Fitting an antibody to 7,8-dihydroneopterin aldolase

This site on bacterial 7,8-dihydroneopterin aldolase poses a problem of mixed charge. Lysines, arginines and glutamates lie among serines and a few nonpolar side chains, so a binder must pair opposite charges and satisfy the polar groups it covers. The structures and binding outcomes here all come from computation, and none has been measured.

Target: MDSFDRIDIEDLHLRCVIGIHDWERKITQDVIVGVTLFADLRAAGASDDIADTVDYKTTTKAIIKMVESSSFQLVEALAEEVATLCLENSRVMRCRIAVQKPGALRFARTVGVTIERSRPA

Starting antibody Fv: VH: QVQLQQSGAELVKPGASVKLSCKASGYDITDHAMQWVKQRPGQGLEWIGEIYPRNRDTNYNQKFKGKATLTVDTSSSTAYMQLSSLTSEDSAVYYCANLRQLFHYWGQGTTLTVSS VL: DVVMTQTPLSLPVSLGDQASISCRSSQSLNRPSARYNLHWYLQKPGQSPKLLIYKVSNRYSGVPDRFSGSGSGTDFTLKISRVEAEDLGVYFCSQGYKTTDTFGGGTKLEIK

Folding the sequences together gives this model.
Amino acid sequence: MDSFDRIDIEDLHLRCVIGIHDWERKITQDVIVGVTLFADLRAAGASDDIADTVDYKTTTKAIIKMVESSSFQLVEALAEEVATLCLENSRVMRCRIAVQKPGALRFARTVGVTIERSRPA
Amino acid sequence: QVQLQQSGAELVKPGASVKLSCKASGYDITDHAMQWVKQRPGQGLEWIGEIYPRNRDTNYNQKFKGKATLTVDTSSSTAYMQLSSLTSEDSAVYYCANLRQLFHYWGQGTTLTVSS
Amino acid sequence: DVVMTQTPLSLPVSLGDQASISCRSSQSLNRPSARYNLHWYLQKPGQSPKLLIYKVSNRYSGVPDRFSGSGSGTDFTLKISRVEAEDLGVYFCSQGYKTTDTFGGGTKLEIK
Repeated sequence: MDSFDRIDIEDLHLRCVIGIHDWERKITQDVIVGVTLFADLRAAGASDDIADTVDYKTTTKAIIKMVESSSFQLVEALAEEVATLCLENSRVMRCRIAVQKPGALRFARTVGVTIERSRPA
Repeated sequence: QVQLQQSGAELVKPGASVKLSCKASGYDITDHAMQWVKQRPGQGLEWIGEIYPRNRDTNYNQKFKGKATLTVDTSSSTAYMQLSSLTSEDSAVYYCANLRQLFHYWGQGTTLTVSS
Repeated sequence: DVVMTQTPLSLPVSLGDQASISCRSSQSLNRPSARYNLHWYLQKPGQSPKLLIYKVSNRYSGVPDRFSGSGSGTDFTLKISRVEAEDLGVYFCSQGYKTTDTFGGGTKLEIK
């Protein structure tokens, strides 16, 4: 059951080293990163005060920098690190991360993983 | 062969602005973020910021917000850094560089001297 | 921001000596994404920095095997097993995790 509002950061088109094959270790590939941040947005909506908002711009910039400087073997590991960055913002209670590697499988438009992670108790 | 070719030395007066250039060759400039680094004489390195040429997004070290402005002209494969309201503290060598993704190249540096 | 502290600031050596340079971060870099951006550079006089070691322990192309990097958490070390004249200069560590890159203050490797 999802009782939180959400902020959608869709289809970040990024490039990084990703994959297990020798040729993949030396070149960048396209990845598509989707992020959903689950948070209570009522205070920001009521106050119209930037101090009450979830600072998704800072989170997005950190994700871009991390992804484009990374060289993970697995898309799952990349997704875990994106989730960790999202949850460093204390207003983010849960996140959904999608990492897609377009063109990785013949005959598929894209292939990837989707994970959800919550703030630890 | 990847090369980052920077513009020549600049001598400028306090209060002026200067625009330094960095021409990329040997790769598609849109494939890698471009970073800028300051080094004062006998000092360490300070990261100024970066630009992602594909979408022109920028990140700045907070210390350099308002001082430095990063831009890029992808058709000429050239990145730029404008420094405004120059003071003697801005006298330094400025590097452009690629610092990500096992793609590590440095320009030769541009010496900026701010003198009254 | 992550502060990088290098020691020593100056390291006088004789040719053929072993040298060791330390870099300490103000935050743990144990996560792989943090270590991906932990690098070592050499800057010779009048030159731009050159990458030596990337991601803690990996030698960049063309770097001699007398250079090695190690470390985890907050403590990282660059070692040179037998110092040669071409190794003299200033060594910097760097990190680029999250939003701002930061560099260590440098270690000058010089002849006694």

The prefixes H: and L: mark the antibody's heavy and light chains, each numbered sequentially, and unprefixed residues belong to the target. At the outset, CDR-H2 faces the helix bearing Lys61, Ile64, Lys65 and Glu68. CDR-H3 meets Ser69 and nearby loops, while the light chain reaches Glu81 and Glu88. Each candidate is built on the running best and compared with it.

What follows from changing H:Arg100 to Ala in CDR-H3 and L:Thr99 to Ile in CDR-L3?

Prediction: The candidate comes out ahead and becomes the running best. Alanine still rests against Ser69 but removes a positive charge near Lys65, plausibly easing repulsion. Isoleucine keeps the backbone hydrogen bond to Lys65 and adds packing on Lys61. The pose shifts, giving up some hydrogen bonds while salt bridges form from H:Asp31 to Arg15, H:Glu50 to Lys65 and H:Arg54 to Glu68.

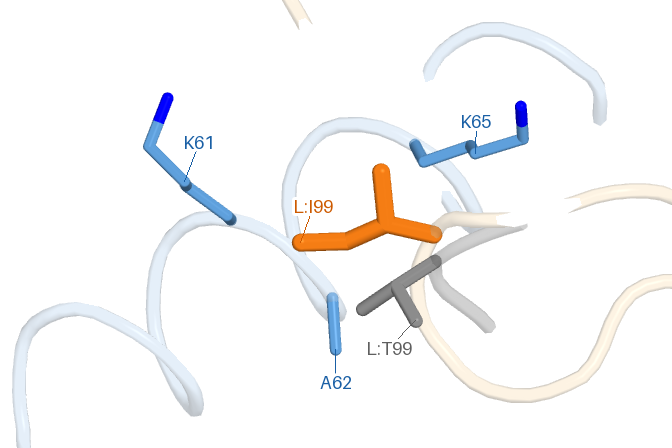
L:Thr99 to Ile beside Lys61, Ala62 and Lys65, with the old side chain gray, the new one orange and target residues blue. Throughout, dashed lines are the polar contacts of just the one model drawn; the description keeps to bonds found in a majority of the models.

How does H:Tyr52 to Asn in CDR-H2 fare alongside H:Gln101 to Tyr?

Prediction: The pair is expected to reduce affinity. Asparagine loses the ring's packing on Ile64 and Glu68. H:Gln101 hydrogen-bonds to Ser69 and Ser71, whereas the bulkier tyrosine only grazes Val17 and Ser71. The pose moves, and new light-chain contacts with Phe72 and Glu81 apparently fail to compensate.

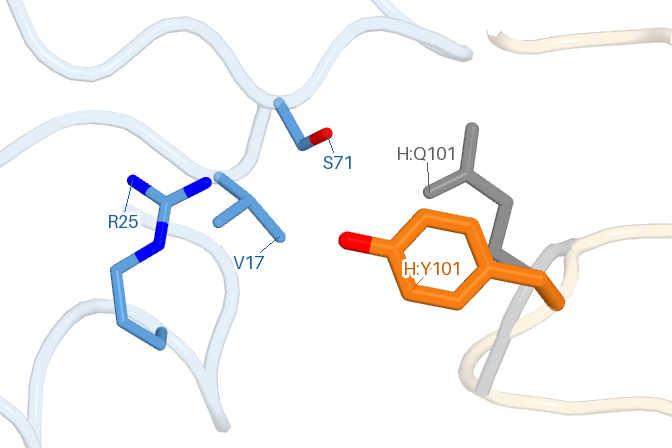
H:Gln101 to Tyr near Val17, Arg25 and Ser71, with the old binder overlaid on the new pose.

What about H:Tyr52 to Ala with H:Asp57 to Glu, both in CDR-H2?

Prediction: This candidate falls far behind, with no reliable modelled pose. Alanine cannot cover Ile64 and Glu68 as a ring does. Glutamate keeps the charge that pairs H:Asp57 with Lys61, though its extra length may fit poorly.

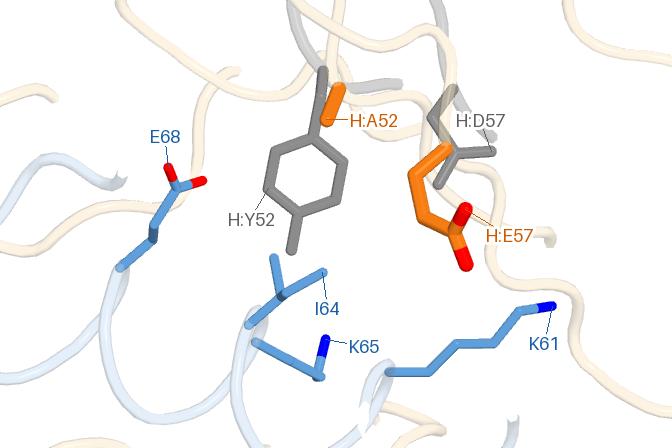
H:Tyr52 to Ala and H:Asp57 to Glu, with Lys61, Ile64, Lys65 and Glu68.

How do H:Arg54 to Lys, H:Ala100 to Gln, H:Gln101 to His and L:Arg31 to Lys work together?

Prediction: They are expected to reduce affinity sharply, and the antibody's placement becomes uncertain. In the running best, H:Arg54 pairs with Glu68 and L:Arg31, in CDR-L1, with Glu88. Lysine preserves the charge but lacks arginine's flat, branched tip. The CDR-H3 substitutions may also disturb the fit against Ser69 and Ser71.

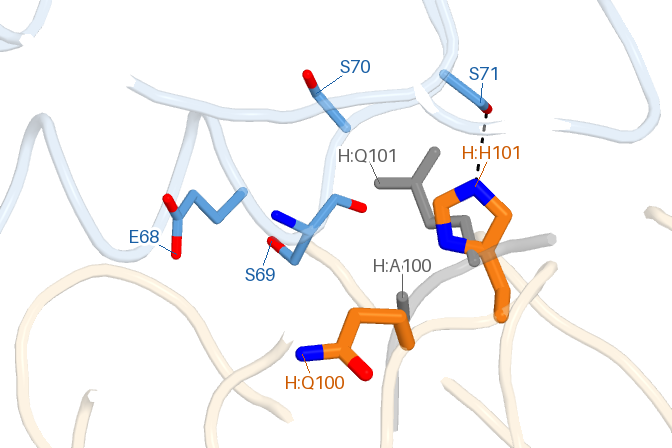
H:Gln101 to His and H:Ala100 to Gln, with Glu68, Ser69, Ser70 and Ser71.

What happens with H:Arg54 to Ser, H:Asn59 to Tyr and L:Pro32 to Ala?

Prediction: The set lands far behind and yields no dependable pose. Serine is too short to replace an arginine that lies against Arg15 and bridges to Glu68. The other substitutions put at risk the hydrogen bond from H:Asn59 to Lys61 and the packing of L:Pro32 on Thr84.

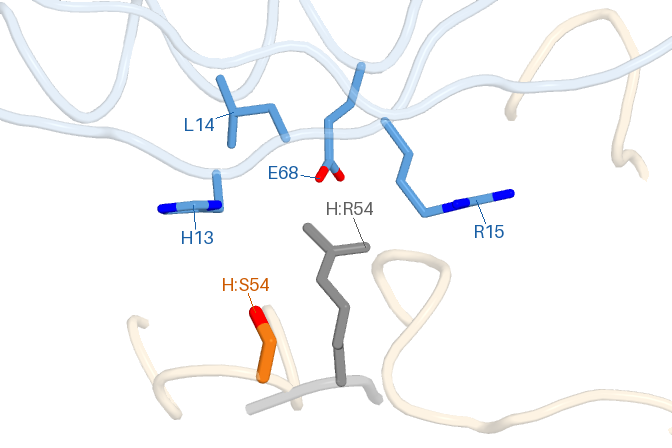
H:Arg54 to Ser, with His13, Leu14, Arg15 and Glu68.

Where does H:Asp57 to Tyr with H:Gln101 to Pro leave the design?

Prediction: It comes out far behind. Tyrosine trades the Lys61 salt bridge for packing on Ile64, and H:Asn59 loses its hydrogen bond to that lysine. Proline, with neither a backbone NH nor a polar side chain, makes no lasting contact. Its neighbours H:Ala100 and H:Leu102 also let go of Ser69 and Ser71.

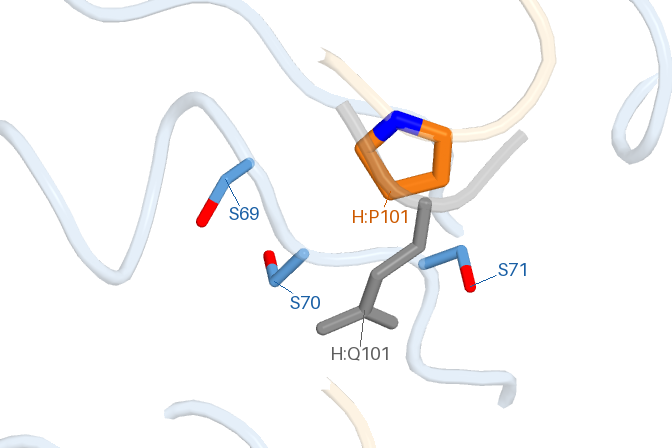
H:Gln101 to Pro beside Ser69, Ser70 and Ser71.

What is the effect of H:Arg54 to Asn, H:Ala100 to Asn and H:Leu102 to Tyr?

Prediction: A large drop in affinity is expected, and no trustworthy pose emerges. Neutral asparagine cannot form the Glu68 salt bridge. Both CDR-H3 substitutions add bulk and polarity, which may be hard to accommodate where alanine meets Ser69 and leucine meets Val17 and Ser71.

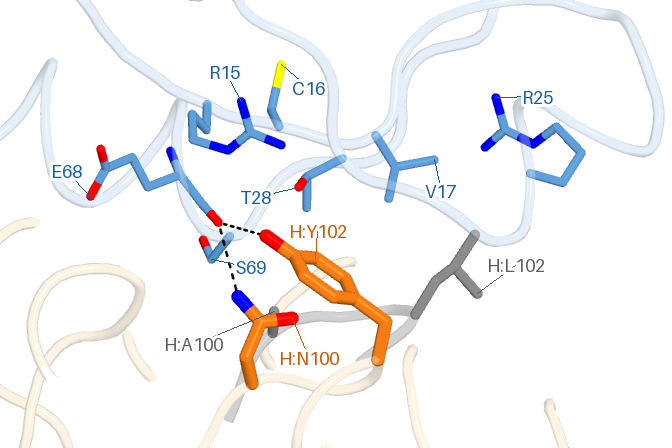
H:Leu102 to Tyr and H:Ala100 to Asn, with surrounding residues including Val17, Arg25 and Ser69.

How does H:Tyr52 to Arg do with L:Arg35 to Lys, L:Tyr97 to Phe and L:Ile99 to Pro?

Prediction: The combination trails by a wide margin, without a settled pose. Arginine puts a positive charge near Lys65 in place of the ring on Ile64, and proline may distort the backbone that hydrogen-bonds to Lys65. L:Arg35 and L:Tyr97 only brush the target beforehand, so their contacts explain little.

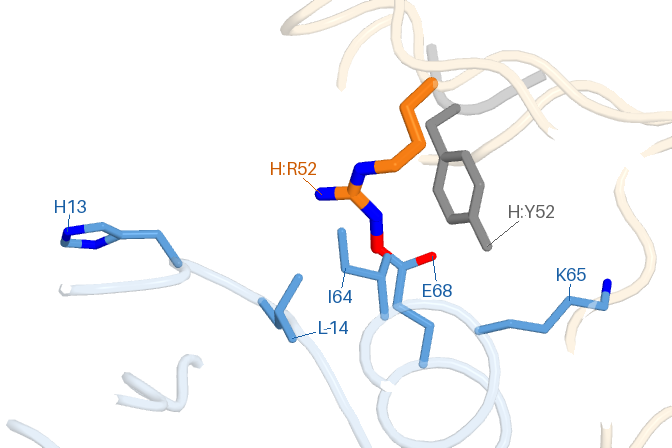
H:Tyr52 to Arg, with His13, Leu14, Ile64, Lys65 and Glu68.

What if H:Arg54 to Asn and H:Leu102 to Tyr are joined by L:Lys98 to Arg in CDR-L3?

Prediction: This candidate comes out far behind. The new arginine bridges to Glu88, and tyrosine reaches Thr28 and the Glu68 backbone. However, H:Asn54 holds neither Arg15 nor Glu68, leucine's packing on Val17 and Ser71 disappears, and H:Gln101 leaves Ser70. The contacts surrendered seem to matter more than those gained.

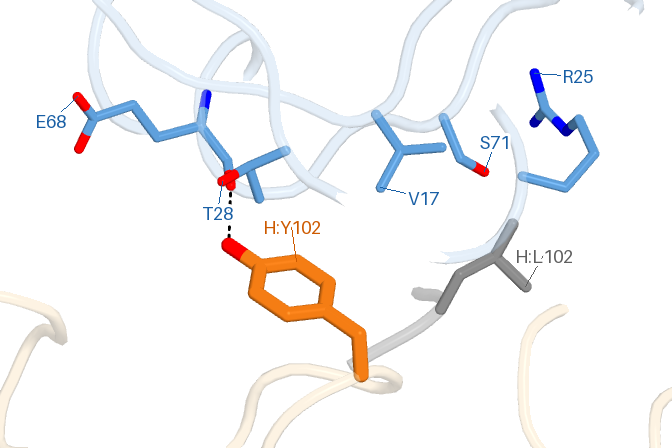
H:Leu102 to Tyr among Val17, Arg25, Thr28, Glu68 and Ser71.

What comes of pairing H:Gln101 to Pro with L:Pro32 to Ile?

Prediction: The pair is expected to reduce affinity greatly. Isoleucine packs on Phe72 instead of Thr84, and L:Lys55 gains a hydrogen bond to Ser71. Yet H:Pro101 merely skims Ser69, so losing glutamine's hydrogen bonds is the likelier cause.

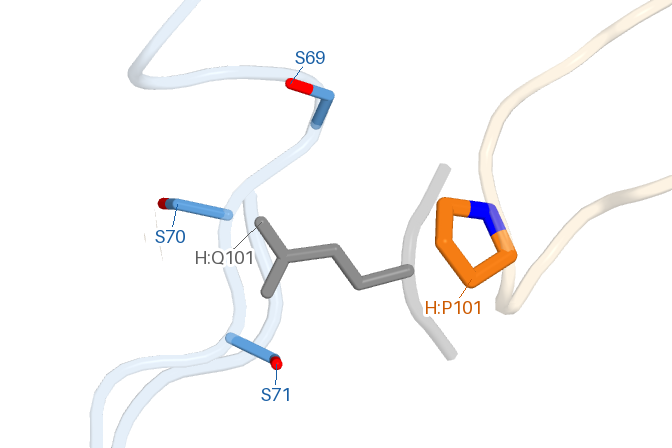
H:Gln101 to Pro, with Ser69, Ser70 and Ser71.

How do H:Tyr52 to Lys, H:Leu102 to Ile and L:Tyr97 to Ala fare?

Prediction: They put the candidate far behind, with its pose unresolved. Lysine replaces the aromatic surface on Ile64 and Glu68 with a flexible, charged chain. Isoleucine branches closer to the backbone than leucine and may sit differently on Val17 and Ser71. The lost light-chain ring has only marginal contact with Glu88.

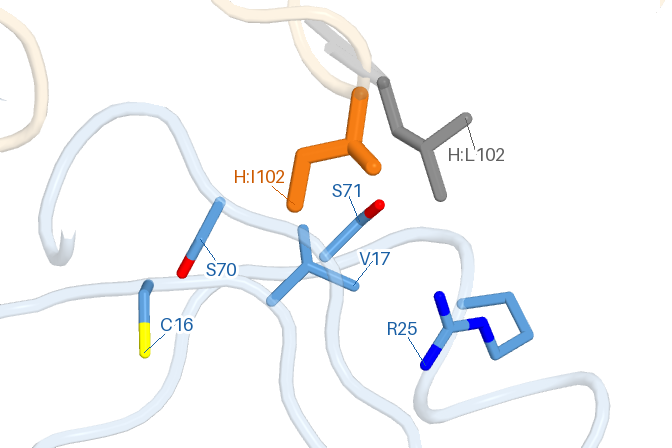
H:Leu102 to Ile near Val17, Arg25 and Ser71, with the variant overlaid on the earlier design's pose.

What follows from H:His32 to Tyr in CDR-H1, with H:Tyr52 to Phe and H:Asn55 to His in CDR-H2?

Prediction: The trio is expected to enhance affinity and becomes the running best. H:Tyr32 packs on Thr28, which histidine hardly reaches. H:Phe52 covers Lys65 as well as Ile64 and Glu68, suggesting that the ring matters more than the hydroxyl. H:His55 hydrogen-bonds to Glu68, where asparagine has no steady partner. Elsewhere, L:Arg35 gains a hydrogen bond to Thr84, while L:Ile99 loses its backbone bond to Lys65.

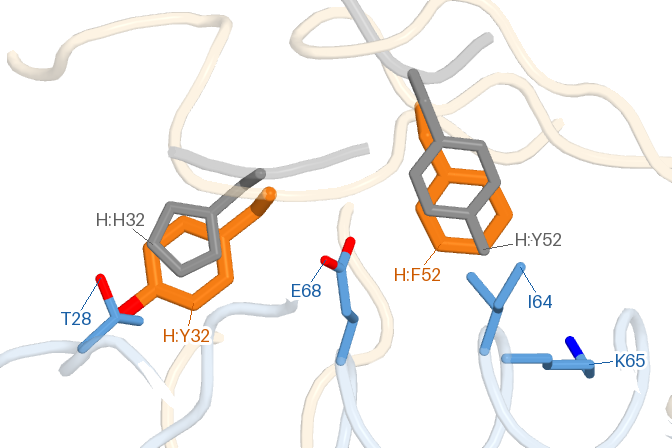
H:Tyr52 to Phe and H:His32 to Tyr, with Thr28, Ile64, Lys65 and Glu68.

What about H:Leu99 to Arg and H:His104 to Asn in CDR-H3, plus L:Tyr36 to Leu and L:Ile99 to Thr?

Prediction: This candidate comes out ahead, and all four substitutions carry forward. The contacts do not explain why. H:Arg99 only brushes Ser69, and H:104 and L:36 have no steady target contact before or after. The restored threonine packs on Lys61 and Ala62 just as isoleucine does.

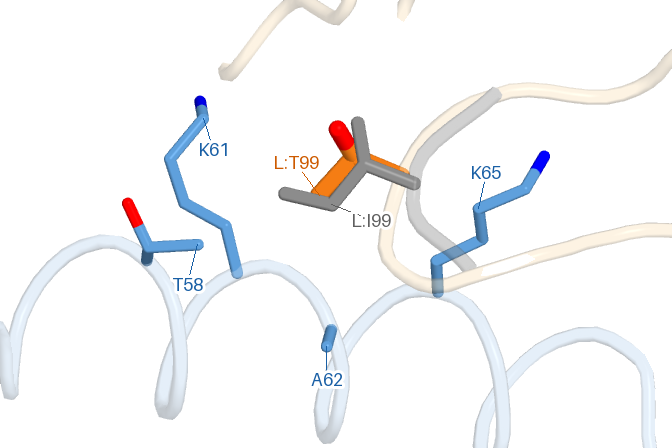
L:Ile99 to Thr beside Thr58, Lys61, Ala62 and Lys65.

How does H:Asn59 to Arg combine with H:Leu102 to Asn?

Prediction: A steep loss of affinity is expected, with no convincing pose. Arginine brings a like charge toward Lys61, where asparagine offers a hydrogen bond. Leucine now rests on Arg25 and Ser71, and a polar amide probably replaces that packing poorly.

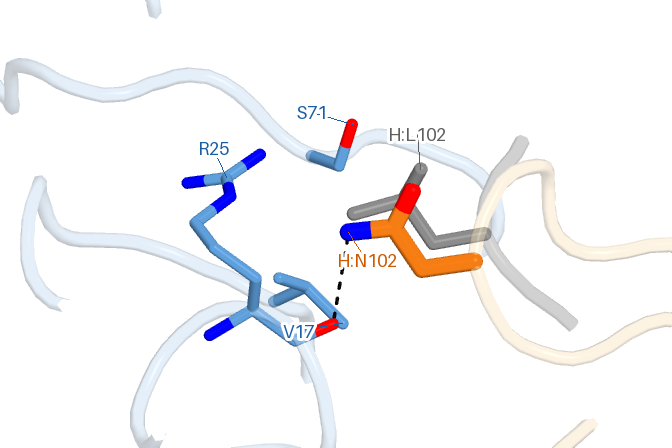
H:Leu102 to Asn, with Val17, Arg25 and Ser71.

What happens with H:Gln101 to Pro, H:Leu102 to Tyr, L:Arg31 to Asp and L:Asp101 to His?

Prediction: The candidate falls far behind and cannot be placed reliably. Aspartate reverses the charge that pairs L:Arg31 with Glu81 and Glu88, and histidine removes an acidic partner of Lys65. The heavy-chain substitutions also replace both residues that hold Ser71.

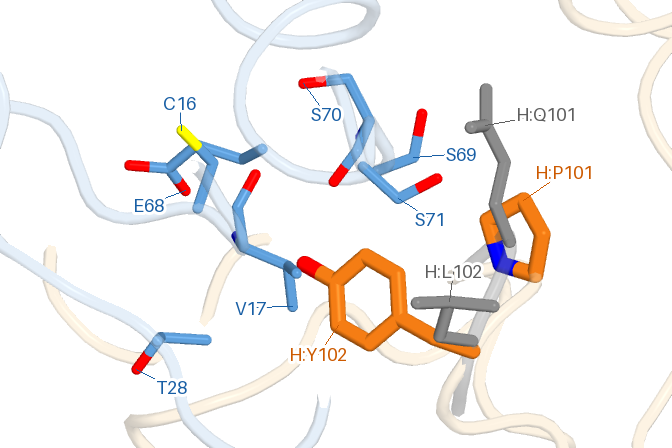
H:Leu102 to Tyr and H:Gln101 to Pro near Val17, Ser69 and Ser71, with the variant overlaid on the earlier design's pose.

The overall best is the candidate that introduces H:Arg99. It comes out far ahead of the start in the prediction and has a confidently modelled interface.

Its sequence: VH: QVQLQQSGAELVKPGASVKLSCKASGYDITDYAMQWVKQRPGQGLEWIGEIFPRHRDTNYNQKFKGKATLTVDTSSSTAYMQLSSLTSEDSAVYYCANRAQLFNYWGQGTTLTVSS VL: DVVMTQTPLSLPVSLGDQASISCRSSQSLNRPSARLNLHWYLQKPGQSPKLLIYKVSNRYSGVPDRFSGSGSGTDFTLKISRVEAEDLGVYFCSQGYKTTDTFGGGTKLEIK

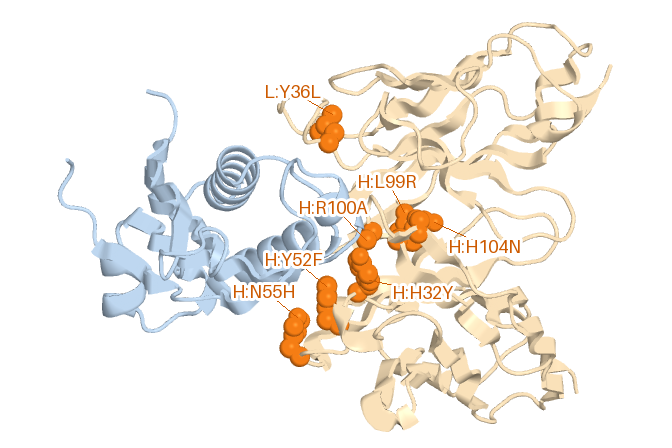
The final complex, with the target pale blue, the binder pale orange and side chains that differ from the start as orange spheres.

Because every candidate combines substitutions, preferences at individual positions remain inferences. Along the Lys61 to Glu68 helix, the predictions favor an aromatic ring at H:52 surrounded by complementary polar groups. H:Asp57 and H:Asn59 hold Lys61, H:Glu50 and L:Asp101 pair with Lys65, and H:Arg54 and H:His55 engage Glu68.

Around Ser69 to Ser71, they favor a small, uncharged H:Ala100, a hydrogen-bonding H:Gln101 and a nonpolar H:Leu102. The best design also places H:Tyr32 on Thr28, H:Asp31 opposite Arg15, and arginines at L:31 and L:35 against the acidic patch around Glu81.

The predictions argue against losing the H:52 ring, replacing H:Arg54, H:Gln101 or H:Leu102 even with similar residues, and putting like charges beside the target's lysines or glutamates. They favor new contacts that leave these central ones intact.